# Side-chain replacements in a minibinder against a polyketide cyclase

The target is a polyketide cyclase, or possibly one domain of it. The site is a largely hydrophobic helical face, bordered by strands and proline-containing loops, with charged side chains around it.

Target sequence: MAFAEYEVVVERDAMTVYQFLQDGLNLPSWREGIRNIELRSGALGACGAVYQQTLAGPAGRPIAADFQITQLRPGAEIQFQVVAGPARPHGGYYLSTEGTSTRVRFALESRPKGLAGLMDFMIQRTMKSEVAQLERLKEVLEARPAEP

Starting minibinder, 88 residues with four helices: QNDFDYLLTDEEKEEFKKLLKAAKKFAKYEKKAKKTGKDDPEEYKKYEKDFNKHLPNFGYFFAYLSAVGEDPDSPLAKELLELAREAQ

Co-folded model of the target and the binder:
Amino acid sequence: MAFAEYEVVVERDAMTVYQFLQDGLNLPSWREGIRNIELRSGALGACGAVYQQTLAGPAGRPIAADFQITQLRPGAEIQFQVVAGPARPHGGYYLSTEGTSTRVRFALESRPKGLAGLMDFMIQRTMKSEVAQLERLKEVLEARPAEP
Amino acid sequence: QNDFDYLLTDEEKEEFKKLLKAAKKFAKYEKKAKKTGKDDPEEYKKYEKDFNKHLPNFGYFFAYLSAVGEDPDSPLAKELLELAREAQ
């Protein structure tokens, strides 16, 4: 069951959306807070690829958030697991074709245990804000030429 | 190395306290709206906007909040819990 999820319709075909998302180096173009990211091991677009990622933390502190691609189904699905840093969620992007457009669902599938009360409230809202960045993905892709 | 082995600066503590206050107001609104069945979408957006303006970025506060769940005995987790207790 997803901890947080968001959905948009991108006016591009599924393979175009998939190819953009499978390249982790595109993340800074639509995700806020990424200080740097690079492919650490494996091949670009391959299952098992690991990306070294650093987020901008408090007072400019780097926070590790390396992730591994755990599942790829071209044009349909990309899953990942965060493998470094204080938060280790897993999640994915799930694509379905709608005419000439693609419905994209971004879901974060795990949550830190042990949170209660106001702390739990805050993490739920923070994660909701995270997946809602999918609106930026829509904007970025639709601003690019429609033809590959 | 331990991802929770640092302490918050005074600026970070103040930012977190502002976030906590906004979250408390938002949580109170949601609880009241759920009990009464009177959810006003514009009022919800007002509380959500107030909360979100104190939320600098995903990784920043997600890292803080997860510290309590992953290592509750760490110095960072203890600081976050103390600040959360004081905000109540």

All structures and binding effects here are computed, and none has been measured. Each round makes replacements in the binder and compares the result with the parent, meaning the best design so far.

## Round 1: leucine 20 to alanine

The modelled interaction holds about steady, so the parent stays. Leu20, in the binder's first helix, rests against target Leu118 and Met122, which alanine only grazes. That contact appears dispensable, perhaps because neighbouring binder residues cover the same patch.

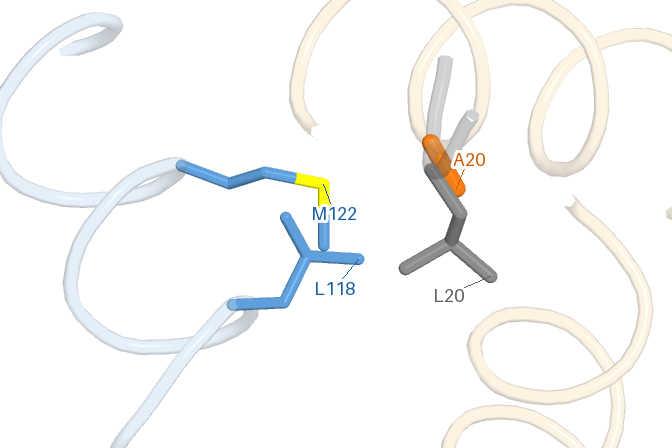
Leucine 20 to alanine near target Leu118 and Met122, with the old side chain gray, the new one orange and target residues blue. Here and below, any dashes link polar atoms that lie close in one sampled model; the text follows the consensus of the predictions, so the two can differ.

## Round 2: aspartate 3 to histidine

Again the modelled interaction hardly changes, and the replacement is dropped. In the binder's opening loop, Asp3 touches target Gly85 and Pro86 and forms a salt bridge with Arg88. Histidine keeps only the Pro86 contact, suggesting that this charge pair contributes little.

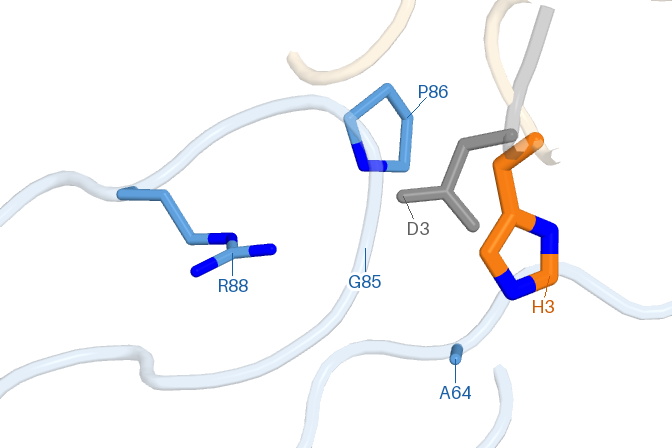
Aspartate 3 to histidine beside target Gly85, Pro86 and Arg88.

## Round 3: glutamine 1 to serine and tyrosine 6 to phenylalanine

The modelled interaction gets stronger, and this design becomes the parent. Position 1 has no lasting target contact either way. In the opening loop, Tyr6 lies against target Arg61, while Phe6 also reaches Pro58 and Ala59. Removing the hydroxyl may let the ring settle on these nonpolar residues, though the paired replacements cannot be credited separately.

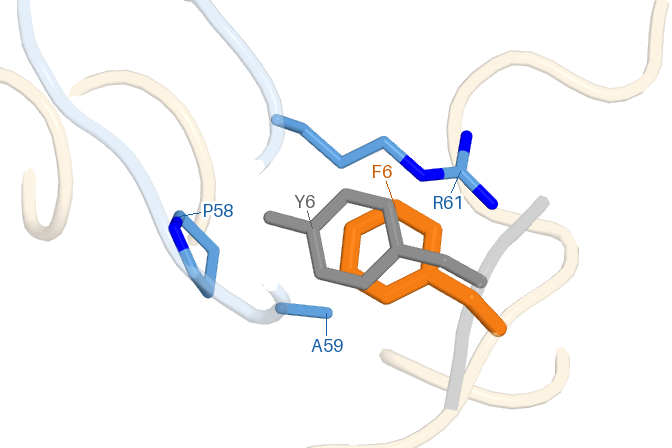
Tyrosine 6 to phenylalanine near target Pro58, Ala59 and Arg61, with the old binder overlaid on the new pose.

## Round 4: leucine 7 to glutamate

This replacement weakens the modelled interaction and is discarded. Leu7, in the same loop, only brushes target Ala59. Glu7 makes a backbone hydrogen bond to target Arg61, but binder Phe6 leaves Pro58 and Ala59, and binder Glu12 loses its hydrogen bond to the Ala59 backbone. Leucine may help shape the loop, although the contacts give no clear cause.

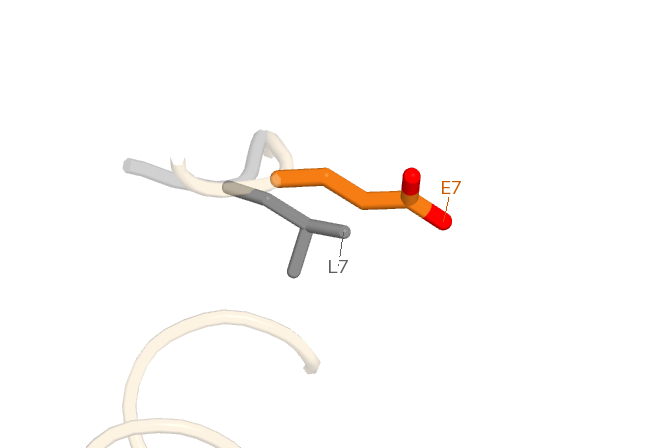
Leucine 7 to glutamate, with the old binder overlaid on the new pose and no target residue close enough to draw.

## Round 5: phenylalanine 61 to leucine

The modelled interaction gets weaker, so Phe61 stays. Its ring, in the binder's third helix, sits against target Thr126, whereas leucine contacts Met122 instead. A smaller, branched side chain probably fills this space less well.

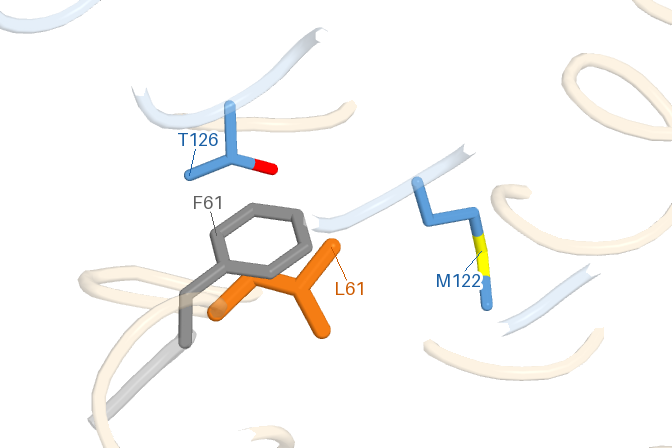
Phenylalanine 61 to leucine beside target Met122 and Thr126.

## Round 6: glutamate 30 to phenylalanine

The result is a weaker modelled interaction, and the parent stands. Glu30, in the first helix, touches target Phe121 and forms a salt bridge with Arg125. Phenylalanine keeps the Phe121 contact but cannot pair with the charge, and the binder shifts on the target. The lost bridge is the likely cost.

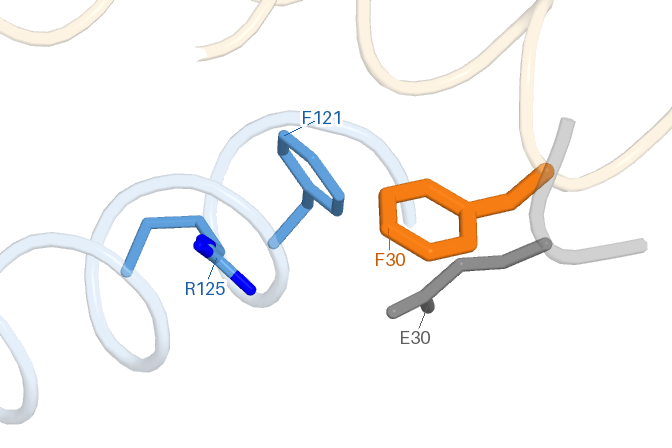
Glutamate 30 to phenylalanine near target Phe121 and Arg125.

## Round 7: glycine 59 to phenylalanine

Here too the modelled interaction weakens, and glycine is retained. Binder Gly59, in the third helix, lies just within reach of the target strand from Leu55 to Pro58. The new ring contacts target Leu55, Ala65, Val82 and Pro89, but the pose moves. Its bulk may prevent the helix from seating as before.

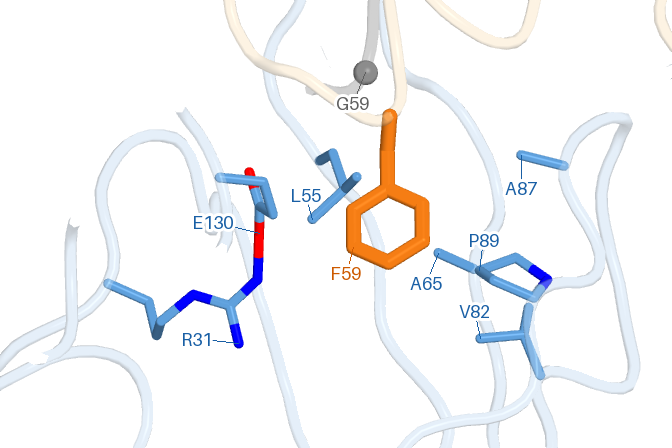
Glycine 59 to phenylalanine among target Leu55, Ala65, Val82 and Pro89.

## Round 8: glutamate 30 to tyrosine

The modelled interaction gets much weaker, leaving the parent in place. Like phenylalanine, tyrosine touches target Phe121, gives up the Arg125 salt bridge and shifts the pose. A new hydrogen bond from binder Tyr44 to Arg125 evidently does not compensate. Both results point to a need for negative charge, though the contacts do not explain tyrosine's larger penalty.

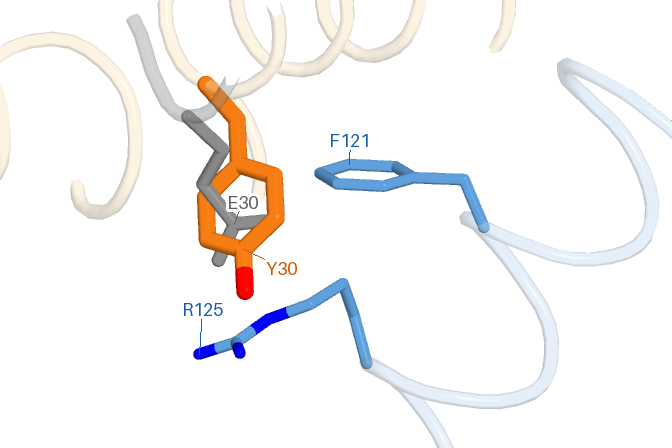
Glutamate 30 to tyrosine near target Phe121 and Arg125.

## Round 9: phenylalanine 58 to serine

The modelled interaction strengthens, making this the new parent. Binder Phe58, near the start of the third helix, presses against target Glu130. Serine keeps that contact and adds a hydrogen bond. As the pose shifts, the backbone of binder Gly59 also bonds to Glu130, and binder Phe62 reaches Ser110. A small hydrogen-bond donor plausibly suits the carboxylate better than a nonpolar ring does.

Binder Phe6 loses target Pro58 and Ala59 here, as it does in rounds 4 through 8, so that loss alone cannot predict an outcome.

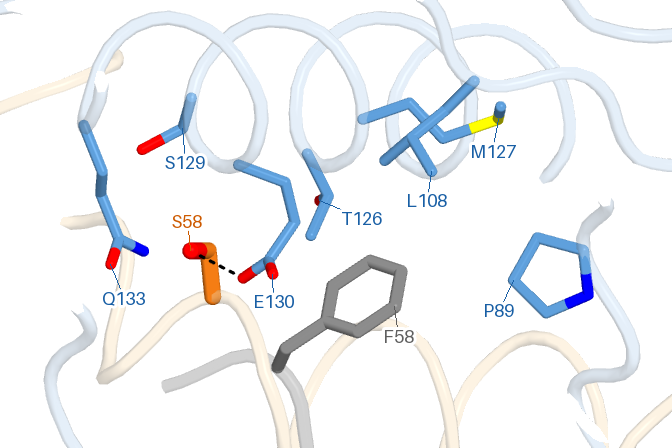
Phenylalanine 58 to serine near target Thr126, Met127 and Glu130.

## Round 10: glutamate 12 to tryptophan and leucine 80 to glutamate

Together these weaken the modelled interaction, and neither is kept. Glu12, in the first helix, touches target Pro58 and forms a salt bridge with Arg61, while tryptophan finds no stable contact. In the fourth helix, Leu80 grazes target Met119 and glutamate loses touch. The missing bridge is a plausible cause, but the added charge at position 80 could also matter.

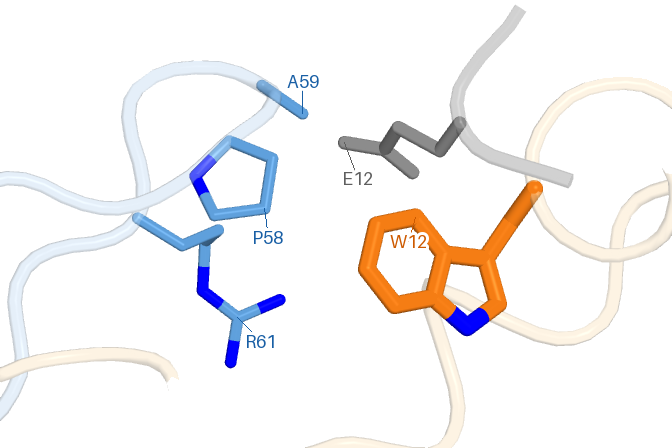
Glutamate 12 to tryptophan near target Pro58, Ala59 and Arg61.

## Round 11: lysine 24 to methionine

The modelled interaction is essentially unchanged, so lysine remains. From the first helix, both side chains lie against target Leu118. Lysine's hydrocarbon stem probably already supplies what methionine offers.

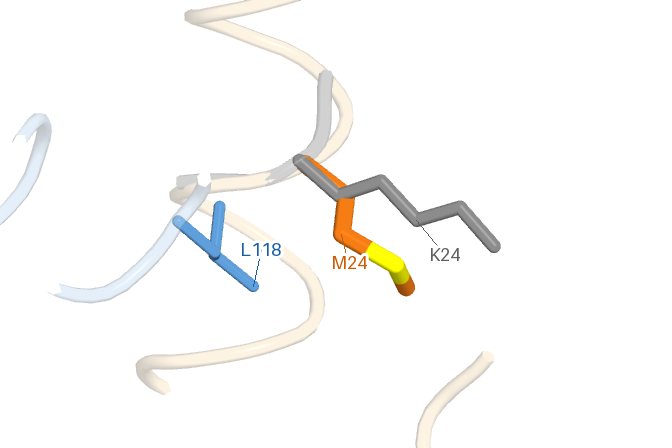
Lysine 24 to methionine beside target Leu118.

## Round 12: alanine 63 to methionine

Methionine gives a weaker modelled interaction and is set aside. Binder Ala63, in the third helix, meets target Pro86. The longer side chain also reaches target Ile63, Ala65 and Ala87, but binder Phe62 loses Ser110. The extra contacts may reflect crowding in a space suited to alanine.

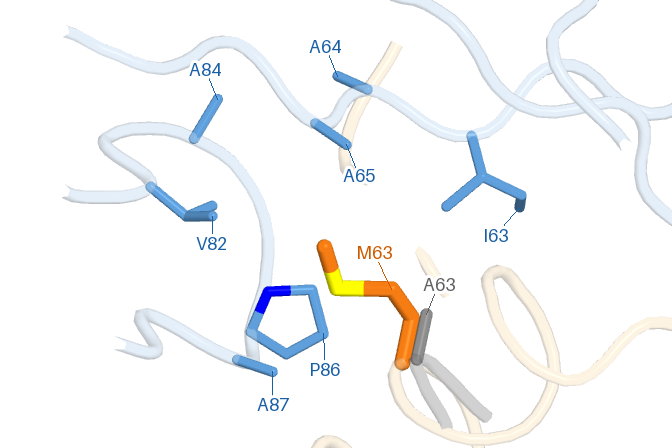
Alanine 63 to methionine among target Ile63, Ala65, Pro86 and Ala87.

## Round 13: glutamate 48 to leucine and leucine 65 to asparagine

The modelled interaction weakens sharply, and the pair is dropped. Position 48, in the second helix, has no consistent target contact before or after. Leu65, in the third, nestles against target Met119, Met122 and Ile123, while asparagine keeps only Ile123. A polar amide in that greasy patch is the likelier cause, although it is not tested alone.

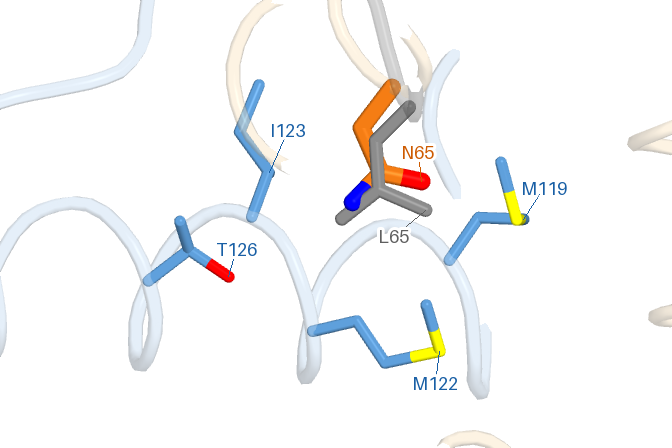
Leucine 65 to asparagine near target Met119, Met122 and Ile123.

## Round 14: phenylalanine 6 to tyrosine and serine 58 to phenylalanine

Restoring these starting residues makes the modelled interaction far weaker, so the parent is kept. Tyr6 only skims target Arg61, which Phe6 lies against. Phe58 contacts target Pro89, Leu108, Met127 and Glu130, but the hydrogen bonds from binder positions 58 and 59 to Glu130 disappear. This fits round 9, though either reversal may contribute.

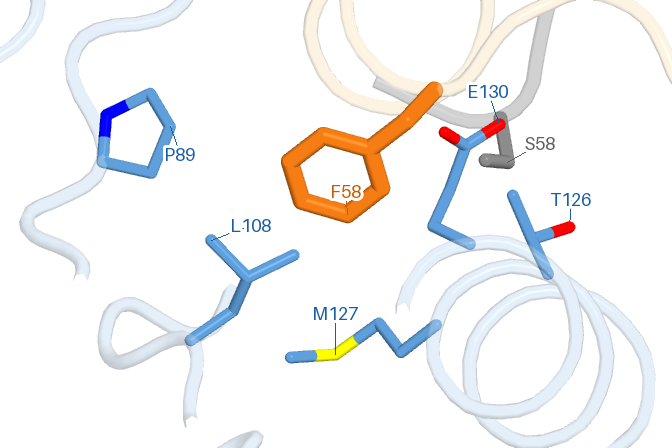
Serine 58 to phenylalanine near target Pro89, Leu108, Met127 and Glu130, with the old binder overlaid on the new pose.

## Round 15: leucine 7 to isoleucine and glutamate 12 to threonine

The modelled interaction gets weaker, and both replacements are discarded. In the current parent, Leu7 makes a backbone hydrogen bond to target Arg61, which Ile7 lacks. Thr12 still touches target Pro58 but cannot form glutamate's salt bridge. Losing both polar links to Arg61 probably hurts, in proportions that remain unknown.

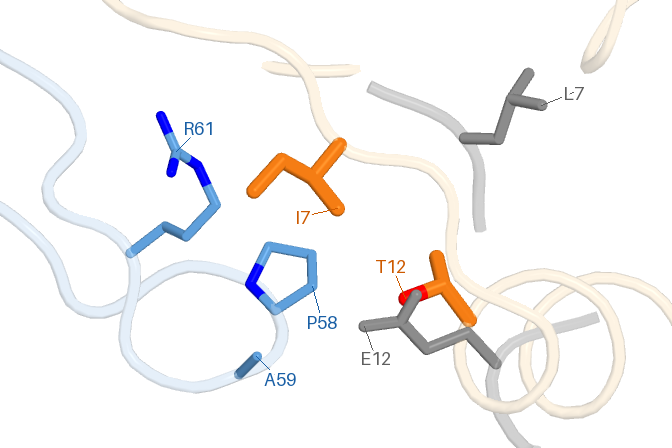
Leucine 7 to isoleucine and glutamate 12 to threonine near target Pro58, Ala59 and Arg61.

## Round 16: phenylalanine 51 to leucine and alanine 63 to leucine

A much weaker modelled interaction follows, and the parent stays. Phe51, in the second helix, spans target Met122 and Arg125, while leucine keeps only Arg125. Binder Leu63 loses alanine's contact with target Pro86 and just brushes Ile63. Lost coverage at position 51 and excess bulk at 63 could both contribute.

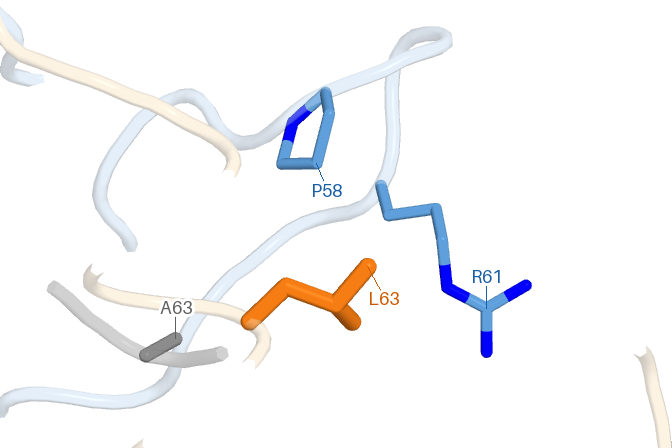
Alanine 63 to leucine near target Pro58 and Arg61, with the old binder overlaid on the new pose.

## Round 17: leucine 55 to isoleucine

The modelled interaction becomes much weaker, so leucine is retained. Binder Leu55, in the loop before the third helix, rests on target Thr126. Isoleucine scarcely reaches it, and binder Phe61 loses Thr126 too. The two side chains are equal in size, so branching nearer the backbone probably spoils the fit.

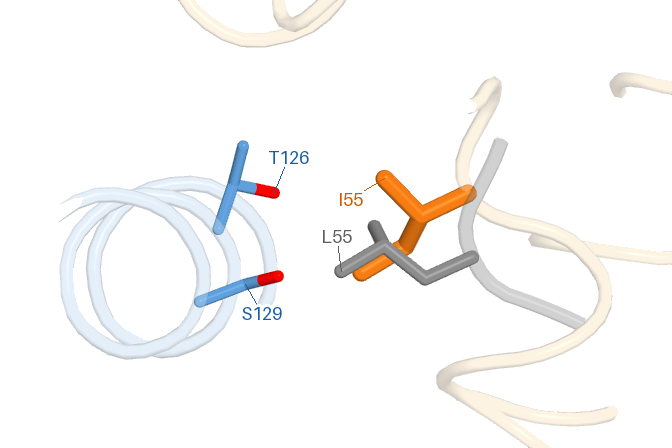
Leucine 55 to isoleucine beside target Thr126 and Ser129.

## Round 18: serine 58 to glycine and phenylalanine 61 to tryptophan

This pair weakens the modelled interaction and is not carried forward. Glycine lacks the hydroxyl that bonds to target Glu130, and tryptophan makes only glancing contact with Thr126, where phenylalanine sits firmly. Either loss could account for the result.

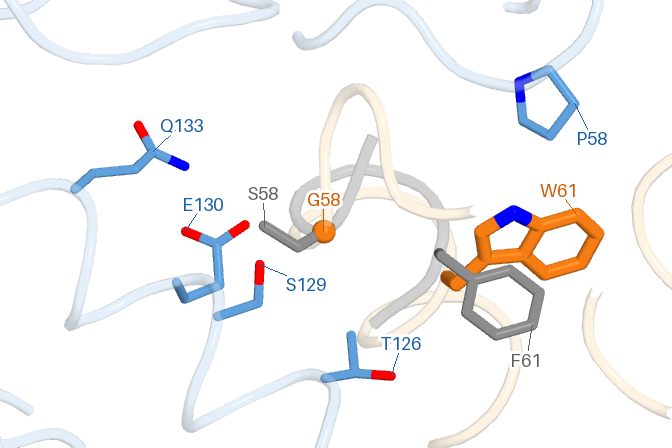
Serine 58 to glycine and phenylalanine 61 to tryptophan near target Thr126 and Glu130.

## Round 19: phenylalanine 62 to tryptophan

The modelled interaction gets far weaker, and Phe62 stays. From the third helix, its ring fits among target Ala87, Pro89, Ser110, Ile123 and Met127. Tryptophan trades Ser110 and Ile123 for Leu108 and Thr126, while binder Phe61 loses Thr126. The larger ring appears to fit this pocket poorly and disturb its neighbour.

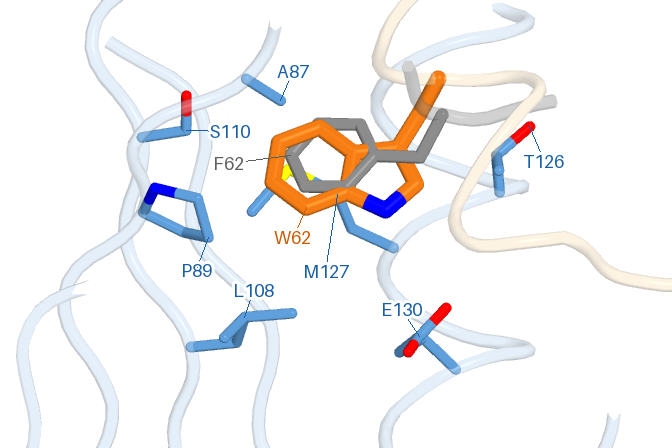
Phenylalanine 62 to tryptophan among target Ala87, Pro89, Leu108, Ser110, Thr126 and Met127.

## What this target wants from a binder

The best design comes from round 9 and carries glutamine 1 to serine, tyrosine 6 to phenylalanine and phenylalanine 58 to serine. Its modelled interaction is far stronger than the starting design's, and its interface is predicted with confidence.

Final sequence: SNDFDFLLTDEEKEEFKKLLKAAKKFAKYEKKAKKTGKDDPEEYKKYEKDFNKHLPNSGYFFAYLSAVGEDPDSPLAKELLELAREAQ

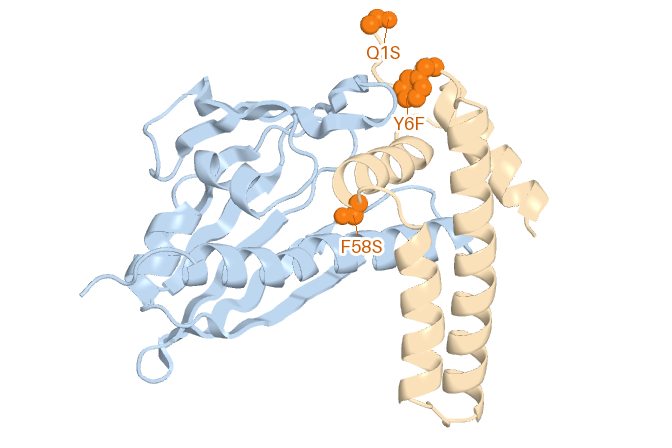
The final complex, with the target pale blue, the binder pale orange and side chains that differ from the start as orange spheres.

The predictions favor a closely fitted hydrophobic centre. Binder Phe62 fills the pocket between target Pro89 and Met127, while binder Leu55 and Phe61 cover target Thr126. With less certainty, since they change only in paired replacements, binder Leu65 and Phe51 suit the patch around target Met122. Binder positions 59 and 63 do best small, as glycine and alanine.

Around that centre, the predictions favor polar partners: binder Ser58 for target Glu130, binder Glu30 for target Arg125 and, more tentatively, binder Glu12 for target Arg61. Phenylalanine at binder position 6 and leucine at 7 are reasonable to keep, while positions 3, 20 and 24 tolerate the replacements tried.

The changes to avoid, on these predictions, are added bulk where the third helix meets the target, polar groups against its methionines, and aromatic rings in place of the partners for target Arg125 and Glu130.